User: The target is a CopC domain-containing protein from bacteria.

Target sequence: MDLRPRTLIATLVIALAAAGTMSAHMAYSKSIPAKDAKLNASPDHLQVWFTQDPEPAVSQISLEGPDGEVSLGKTAVGDEQSLVAEVPATLAPGSYTVKWRSAGDDGHVLRGDFAFSIATAE

Starting minibinder: QYPITFVYDRERNRIFPALDDEARKDPRIERIRRILKERAEAARPEITARVPPNATKEQIAAIVKEVAEKAAGDLDNDYFSIEVEVVDQ

In silico complex, binder last:
């Protein structure tokens, strides 16, 4: 059993964005990594939750890092009205921006983004 | 011309015209999307009745394309083109 991955547990902070704008439109709810999270280890996936069930045909997650765009696994619908993308590479320390695109059933494709960073533990 | 993608998602029981954020900045295109959305919703029973339980993705796409073109038939097509996306899961 390899103990190194267990000792490098990423600290994940989920920040719940206010989703109660009372609009019928889809909106960002929360994410992994949380908006503006400062992580001690590379995440193995990105996940974004929404206020409506995302439509996979028009949904995508992408990631930009210090050296440009980071390749991700195919964006898929996850549990509880979410989109998920795998992060196959180990991300270097630095600042990252997650960009997302999605829609519910009204045909209004929306876009958003949030940031996180990766730093070494002391 | 802006592409308008008719999404048919059988699992989620959805049919709707999707339009990217950038294209909707033109109020004529957004108005057209809203009209097509209403017509697509009204056409959903027809599509449900015409799509056999074991239809191929190609058969479904052909039915959806026919319905989408009919829904758009009286609109000024100088501003948009119709594409179809069938969710196969």

Model: All structures and binding effects discussed here are inferred by computation, not measured.

User: The first trial is Pro17His, in the binder's second strand, where the proline only grazes the target's Gly107. What happens?

Model: Computed binding goes down, and the starting design remains the incumbent. No reliable bound arrangement emerges. With so little contact at stake, the proline may matter more for shaping the binder's backbone.

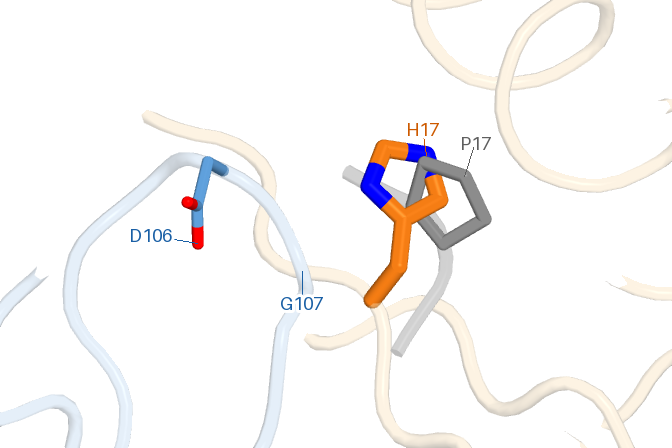
Pro17His overlaid on the incumbent's pose near target Asp106 and Gly107, with the old side chain gray, the new one orange and target residues blue. In every panel, a dashed line is a polar contact in that particular model; a bond that most other predictions lack is treated as absent in the text.

User: Its neighbor Phe16 rests against the target's Glu55, Asp105 and Gly107. How does Phe16His fare?

Model: The predicted effect is negative. The variant cannot be placed on the target with confidence. Histidine keeps a flat ring, but it may be too small or polar to cover this patch.

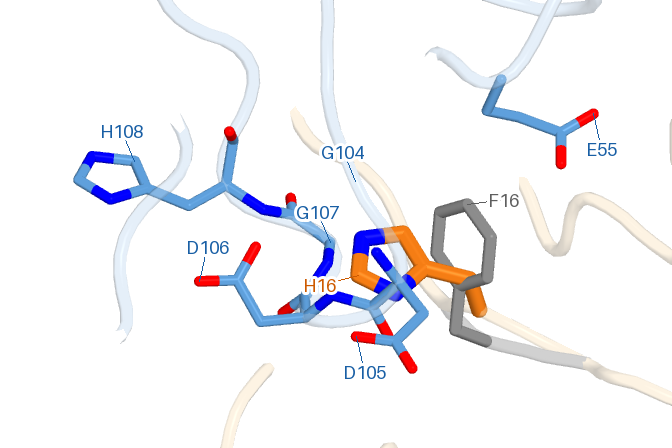
Phe16His overlaid on the incumbent's pose, with target Glu55 and Gly104 through His108.

User: Asp21, in the binder's first helix, touches the target's Leu110. What about Asp21Glu?

Model: Computed binding falls, with no dependable pose to inspect. The charge is unchanged, so glutamate's extra length or flexibility is the likelier cause.

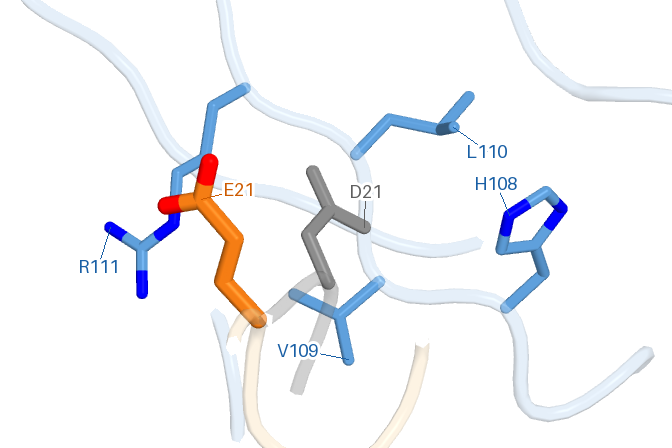
Asp21Glu overlaid on the incumbent's pose, with target His108 through Arg111.

User: Glu85Phe replaces a residue of the binder's third strand that lies against the target's Ala57. What is the effect?

Model: It is predicted to be negative. The ring's contacts are uncertain. A hydrophobic group can suit an alanine neighbor, but this one may be too bulky for the spot.

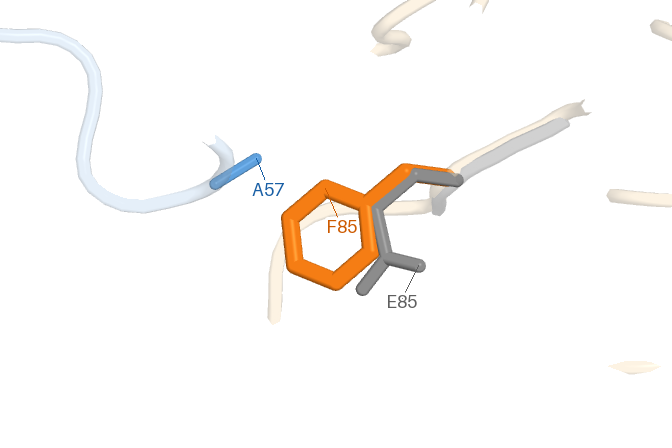
Glu85Phe overlaid on the incumbent's pose beside target Ala57.

User: And Val87Ile, near the binder's C-terminus, where valine meets the target's Pro56?

Model: Computed binding goes down. Isoleucine adds just one carbon, and without a trustworthy pose the contacts do not explain the loss.

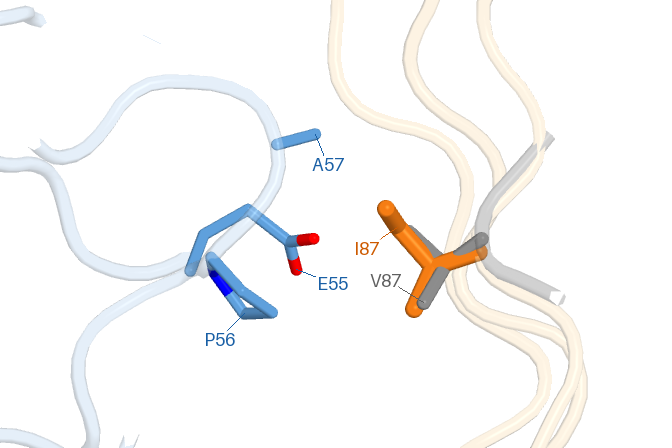
Val87Ile overlaid on the incumbent's pose, with target Glu55, Pro56 and Ala57.

User: What does Phe16Ser do at the binder position facing the target's Glu55, Asp105 and Gly107?

Model: Its predicted effect is negative, and the binder's placement becomes unclear. Serine removes the ring altogether. Taken with histidine, it suggests that this position needs a broad nonpolar surface.

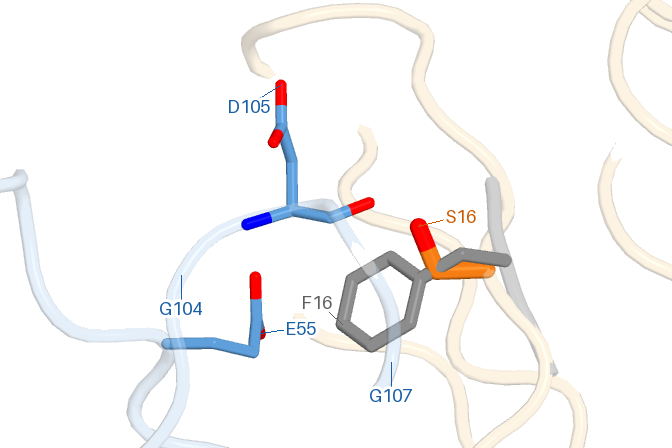
Phe16Ser overlaid on the incumbent's pose, with target Glu55, Gly104, Asp105 and Gly107.

User: Arg33, in the binder's second helix, hydrogen-bonds to the backbone of target Asp106 and lies against target Gly107. What comes of Arg33Leu?

Model: Computed binding is essentially unchanged, so the starting design stays the incumbent. Leucine gives up the hydrogen bond and rests on target Gly107 and His108. The binder also shifts: its Val7 and Phe16 reach target Val58, its Asp9 meets target Ala57, and both Val7 and Asp9 leave target Glu55. The new packing and reduced repulsion may offset the lost bond.

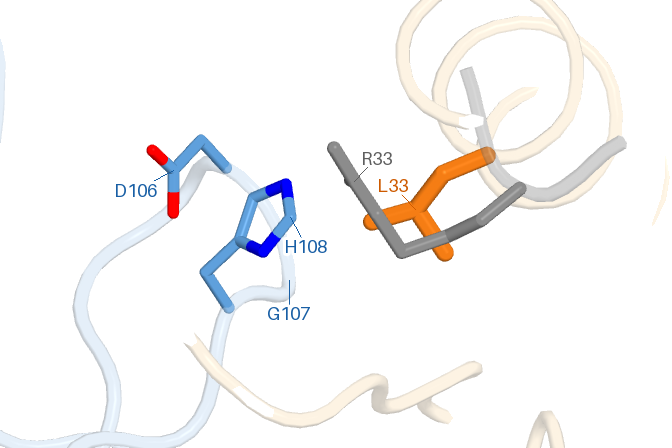
Arg33Leu with target Asp106, Gly107 and His108.

User: The next trial combines Arg14Glu, Arg24Ala and Lys37Arg. Binder Arg14, in the second strand, forms a salt bridge with target Glu55, hydrogen-bonds to the backbone of target Asp53 and touches target Asp105. Binder Arg24 hydrogen-bonds to target His108, and binder Lys37 leans on target Asp106. How does the set do?

Model: Computed binding drops, and no convincing complex is predicted. Reversing the charge at position 14 plausibly causes repulsion from the acidic patch, though this trial cannot assign blame to one substitution.

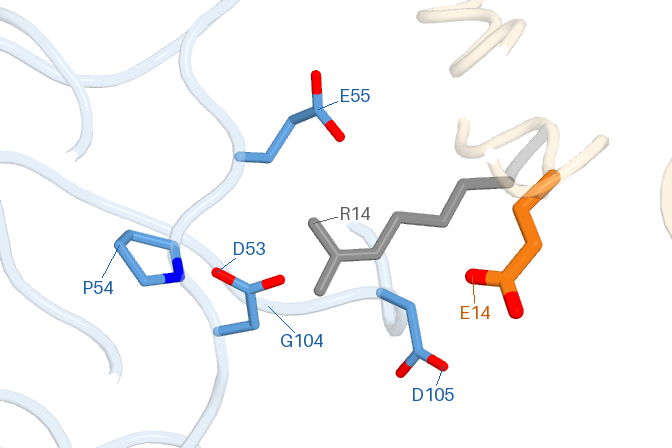
Arg14Glu overlaid on the incumbent's pose, with target Asp53, Pro54, Glu55, Gly104 and Asp105.

User: What about Phe16Leu, Asp21Trp and Arg24His together? In the incumbent, binder Phe16 covers target Glu55, Asp105 and Gly107, while binder Asp21 touches target Leu110 and binder Arg24 bonds to target His108.

Model: The predicted effect is negative, and the new contacts cannot be established. Losing the ring at position 16 or crowding position 21 would fit the single substitutions there, but the effects cannot be separated here.

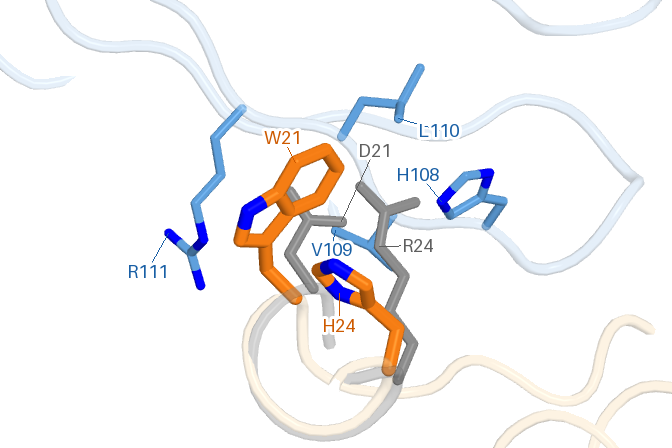
Asp21Trp and Arg24His overlaid on the incumbent's pose, with target His108 through Arg111.

User: Another trial joins Asp9Leu, Pro17Asp and Lys37Glu. Asp9, in the binder's first strand, sits against the similarly charged target Glu55. Binder Pro17 brushes target Gly107, and binder Lys37, in the second helix, meets target Asp106. Which way does it go?

Model: Computed binding goes down, with no reliable placement. Leucine should relieve a repulsion, but the other substitutions add negative charge near the target's acidic Asp105 and Asp106 and remove the proline. Those costs may outweigh any relief.

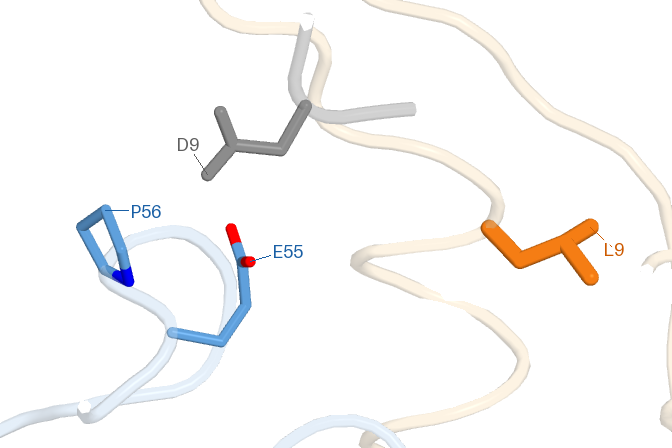
Asp9Leu overlaid on the incumbent's pose, with target Glu55 and Pro56.

User: What does Arg24Ala do alone? The arginine, in the binder's first helix, both lies against target His108 and hydrogen-bonds to it.

Model: Computed binding goes up, and this variant becomes the incumbent. Alanine still touches target His108, and binder Asp21 now does too. Binder Asp9 gains contact with target Ala57, and binder Phe16 with target Val58. Meanwhile, binder Val7 and Asp9 stop packing against target Glu55, and binder Arg12 loses its salt bridge with target Asp53.

The small side chain may let the helix settle more comfortably against the histidine. The result also suggests that the earlier set containing Arg24Ala suffers from Arg14Glu, Lys37Arg or both.

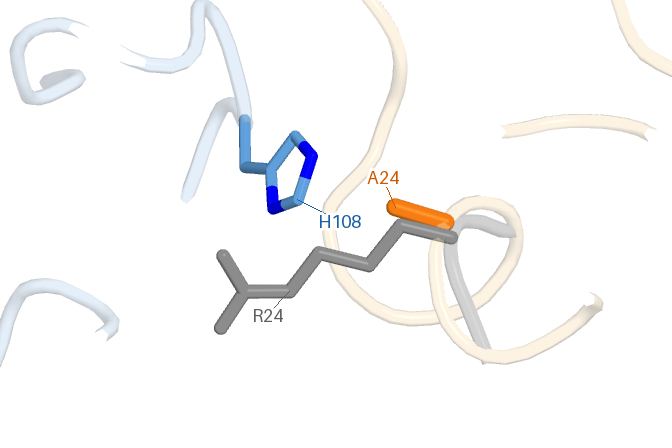
Arg24Ala beside target His108, with the previous binder overlaid on the new pose.

User: With Ala24 carried forward, the next substitution is Thr48Ala. This threonine, in the binder's second helix, has no consistent contact with the target. What is predicted?

Model: A large negative effect, with the bound arrangement left uncertain. The contacts do not explain it. Threonine may help support the binder's own fold, but that is conjecture.

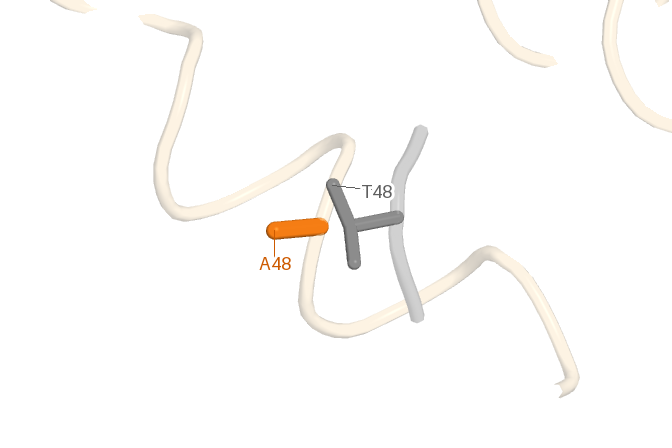
Thr48Ala, with no target residue near enough to be drawn.

User: In the incumbent, binder Phe16 now rests on target Glu55, Ala57 and Val58. How does Phe16Ile compare?

Model: Computed binding goes down sharply, and no dependable pose emerges. Isoleucine is nonpolar, so hydrophobicity alone seems insufficient. Its branched shape probably cannot reproduce the broad, flat face of phenylalanine.

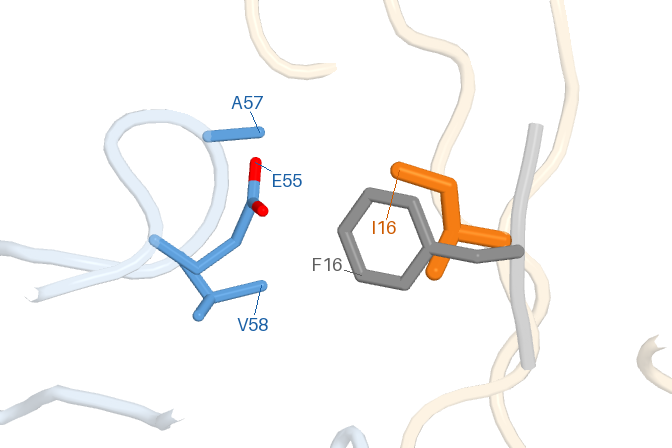
Phe16Ile overlaid on the incumbent's pose, with target Glu55, Ala57 and Val58.

User: Next come Asp21Tyr, Glu30Leu and Gln89Asp together. Binder Asp21 touches target His108 and Leu110 and shares a backbone hydrogen bond with target Val109. Glu30, in the binder's second helix, hydrogen-bonds to target His108, and the binder's terminal Gln89 just reaches target Lys74. What is the result?

Model: The predicted effect is positive, and all three substitutions enter the incumbent. The new residues make only light contact: Tyr21 with target His108, Leu30 with target Asp106, and Asp89 with target Lys74.

More changes elsewhere. Binder Glu11 gains a salt bridge with target Lys74, although binder Arg12 also comes near that positive charge, and binder Arg14 meets target Pro56. Binder Asp9 escapes the repulsion of target Glu55. Binder Asp20 loses its salt bridge with target Arg111, and binder Arg33 its bond to the backbone of target Asp106. The gain may come from this wider rearrangement, and no single substitution can be credited.

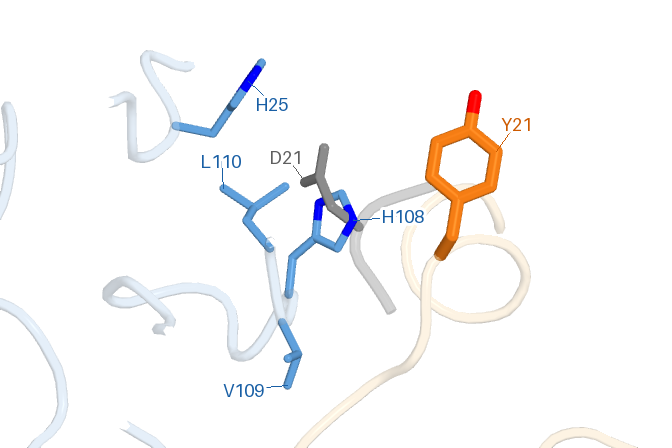
Asp21Tyr with target His25, His108, Val109 and Leu110.

User: Tyr21Asp restores the binder's original residue where tyrosine skims target His108. How does it fare?

Model: Computed binding goes up, making this the incumbent. Asp21 now hydrogen-bonds to target His108, which suggests that a short polar side chain fits better than a bulky ring. It also implies that the previous gain comes from Glu30Leu, Gln89Asp or both, despite the tyrosine.

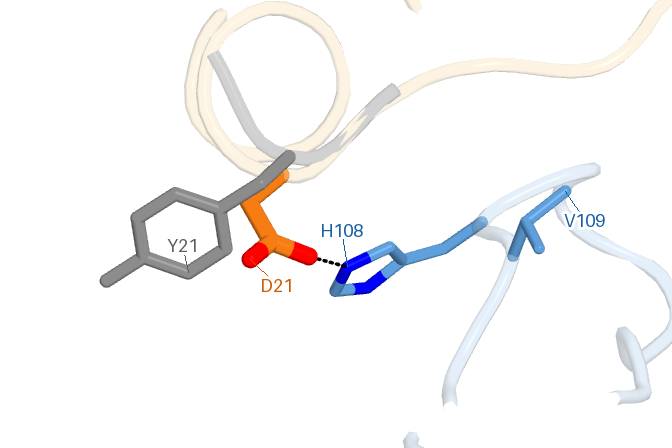
Tyr21Asp with target His108 and Val109.

User: Arg12, in the loop between the binder's first two strands, touches target Pro56 and hydrogen-bonds to the backbone of target Thr75, while sitting near the like charge of target Lys74. What does Arg12Gly do?

Model: The predicted effect is strongly negative, so arginine stays. Glycine makes no lasting contact, and the binder shifts, separating its Asp9 from target Ala57 and breaking the salt bridge between its Glu11 and target Lys74. Arginine's contacts apparently outweigh the repulsion, and glycine may also loosen the loop.

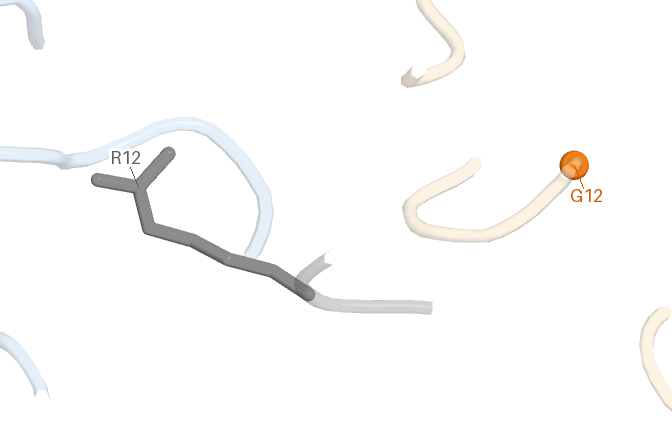
Arg12Gly with the previous binder overlaid on the new pose and no target residue near enough to be drawn.

User: Which design is best overall?

Model: The one carrying Arg24Ala, Glu30Leu and Gln89Asp. Its computed binding is far better than that of the start, and its interface is predicted with confidence.

Final sequence: QYPITFVYDRERNRIFPALDDEAAKDPRILRIRRILKERAEAARPEITARVPPNATKEQIAAIVKEVAEKAAGDLDNDYFSIEVEVVDD

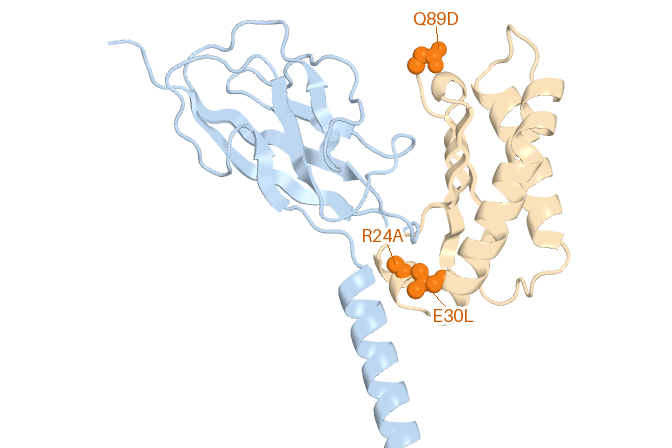
The whole final complex, with the target pale blue, the binder pale orange and the side chains that differ from the start as orange spheres.

User: What does this target want from a binder?

Model: The predictions favor a binder that spans the target's loops at Glu55 to Val58 and Ala103 to Val109. Binder Phe16 bridges them, and every variant replacing its large nonpolar ring fares worse. Binder Val7 adds packing against target Ala57 and Val58, while the backbone of binder Leu19 hydrogen-bonds to that of target Gly107 and Val109.

Around this center, the favored design pairs binder Arg14 with target Glu55 and binder Glu11 with target Lys74, and uses the long reach of binder Arg12 to bond to target Thr75. Binder Arg33 bonds to the backbone of target Asp105, though leucine there does about as well in the starting design. Beside target His108, the predictions favor compact side chains, aspartate at binder position 21 and alanine at 24. Binder Leu30 and Asp89 are supported only as a pair.

The predictions argue against enlarging binder positions 21, 85 and 87, stripping the side chain from 12 and, more tentatively, adding negative charge opposite the target's acidic loops. They also favor keeping binder Pro17 and Thr48, even though these have little or no contact with the target.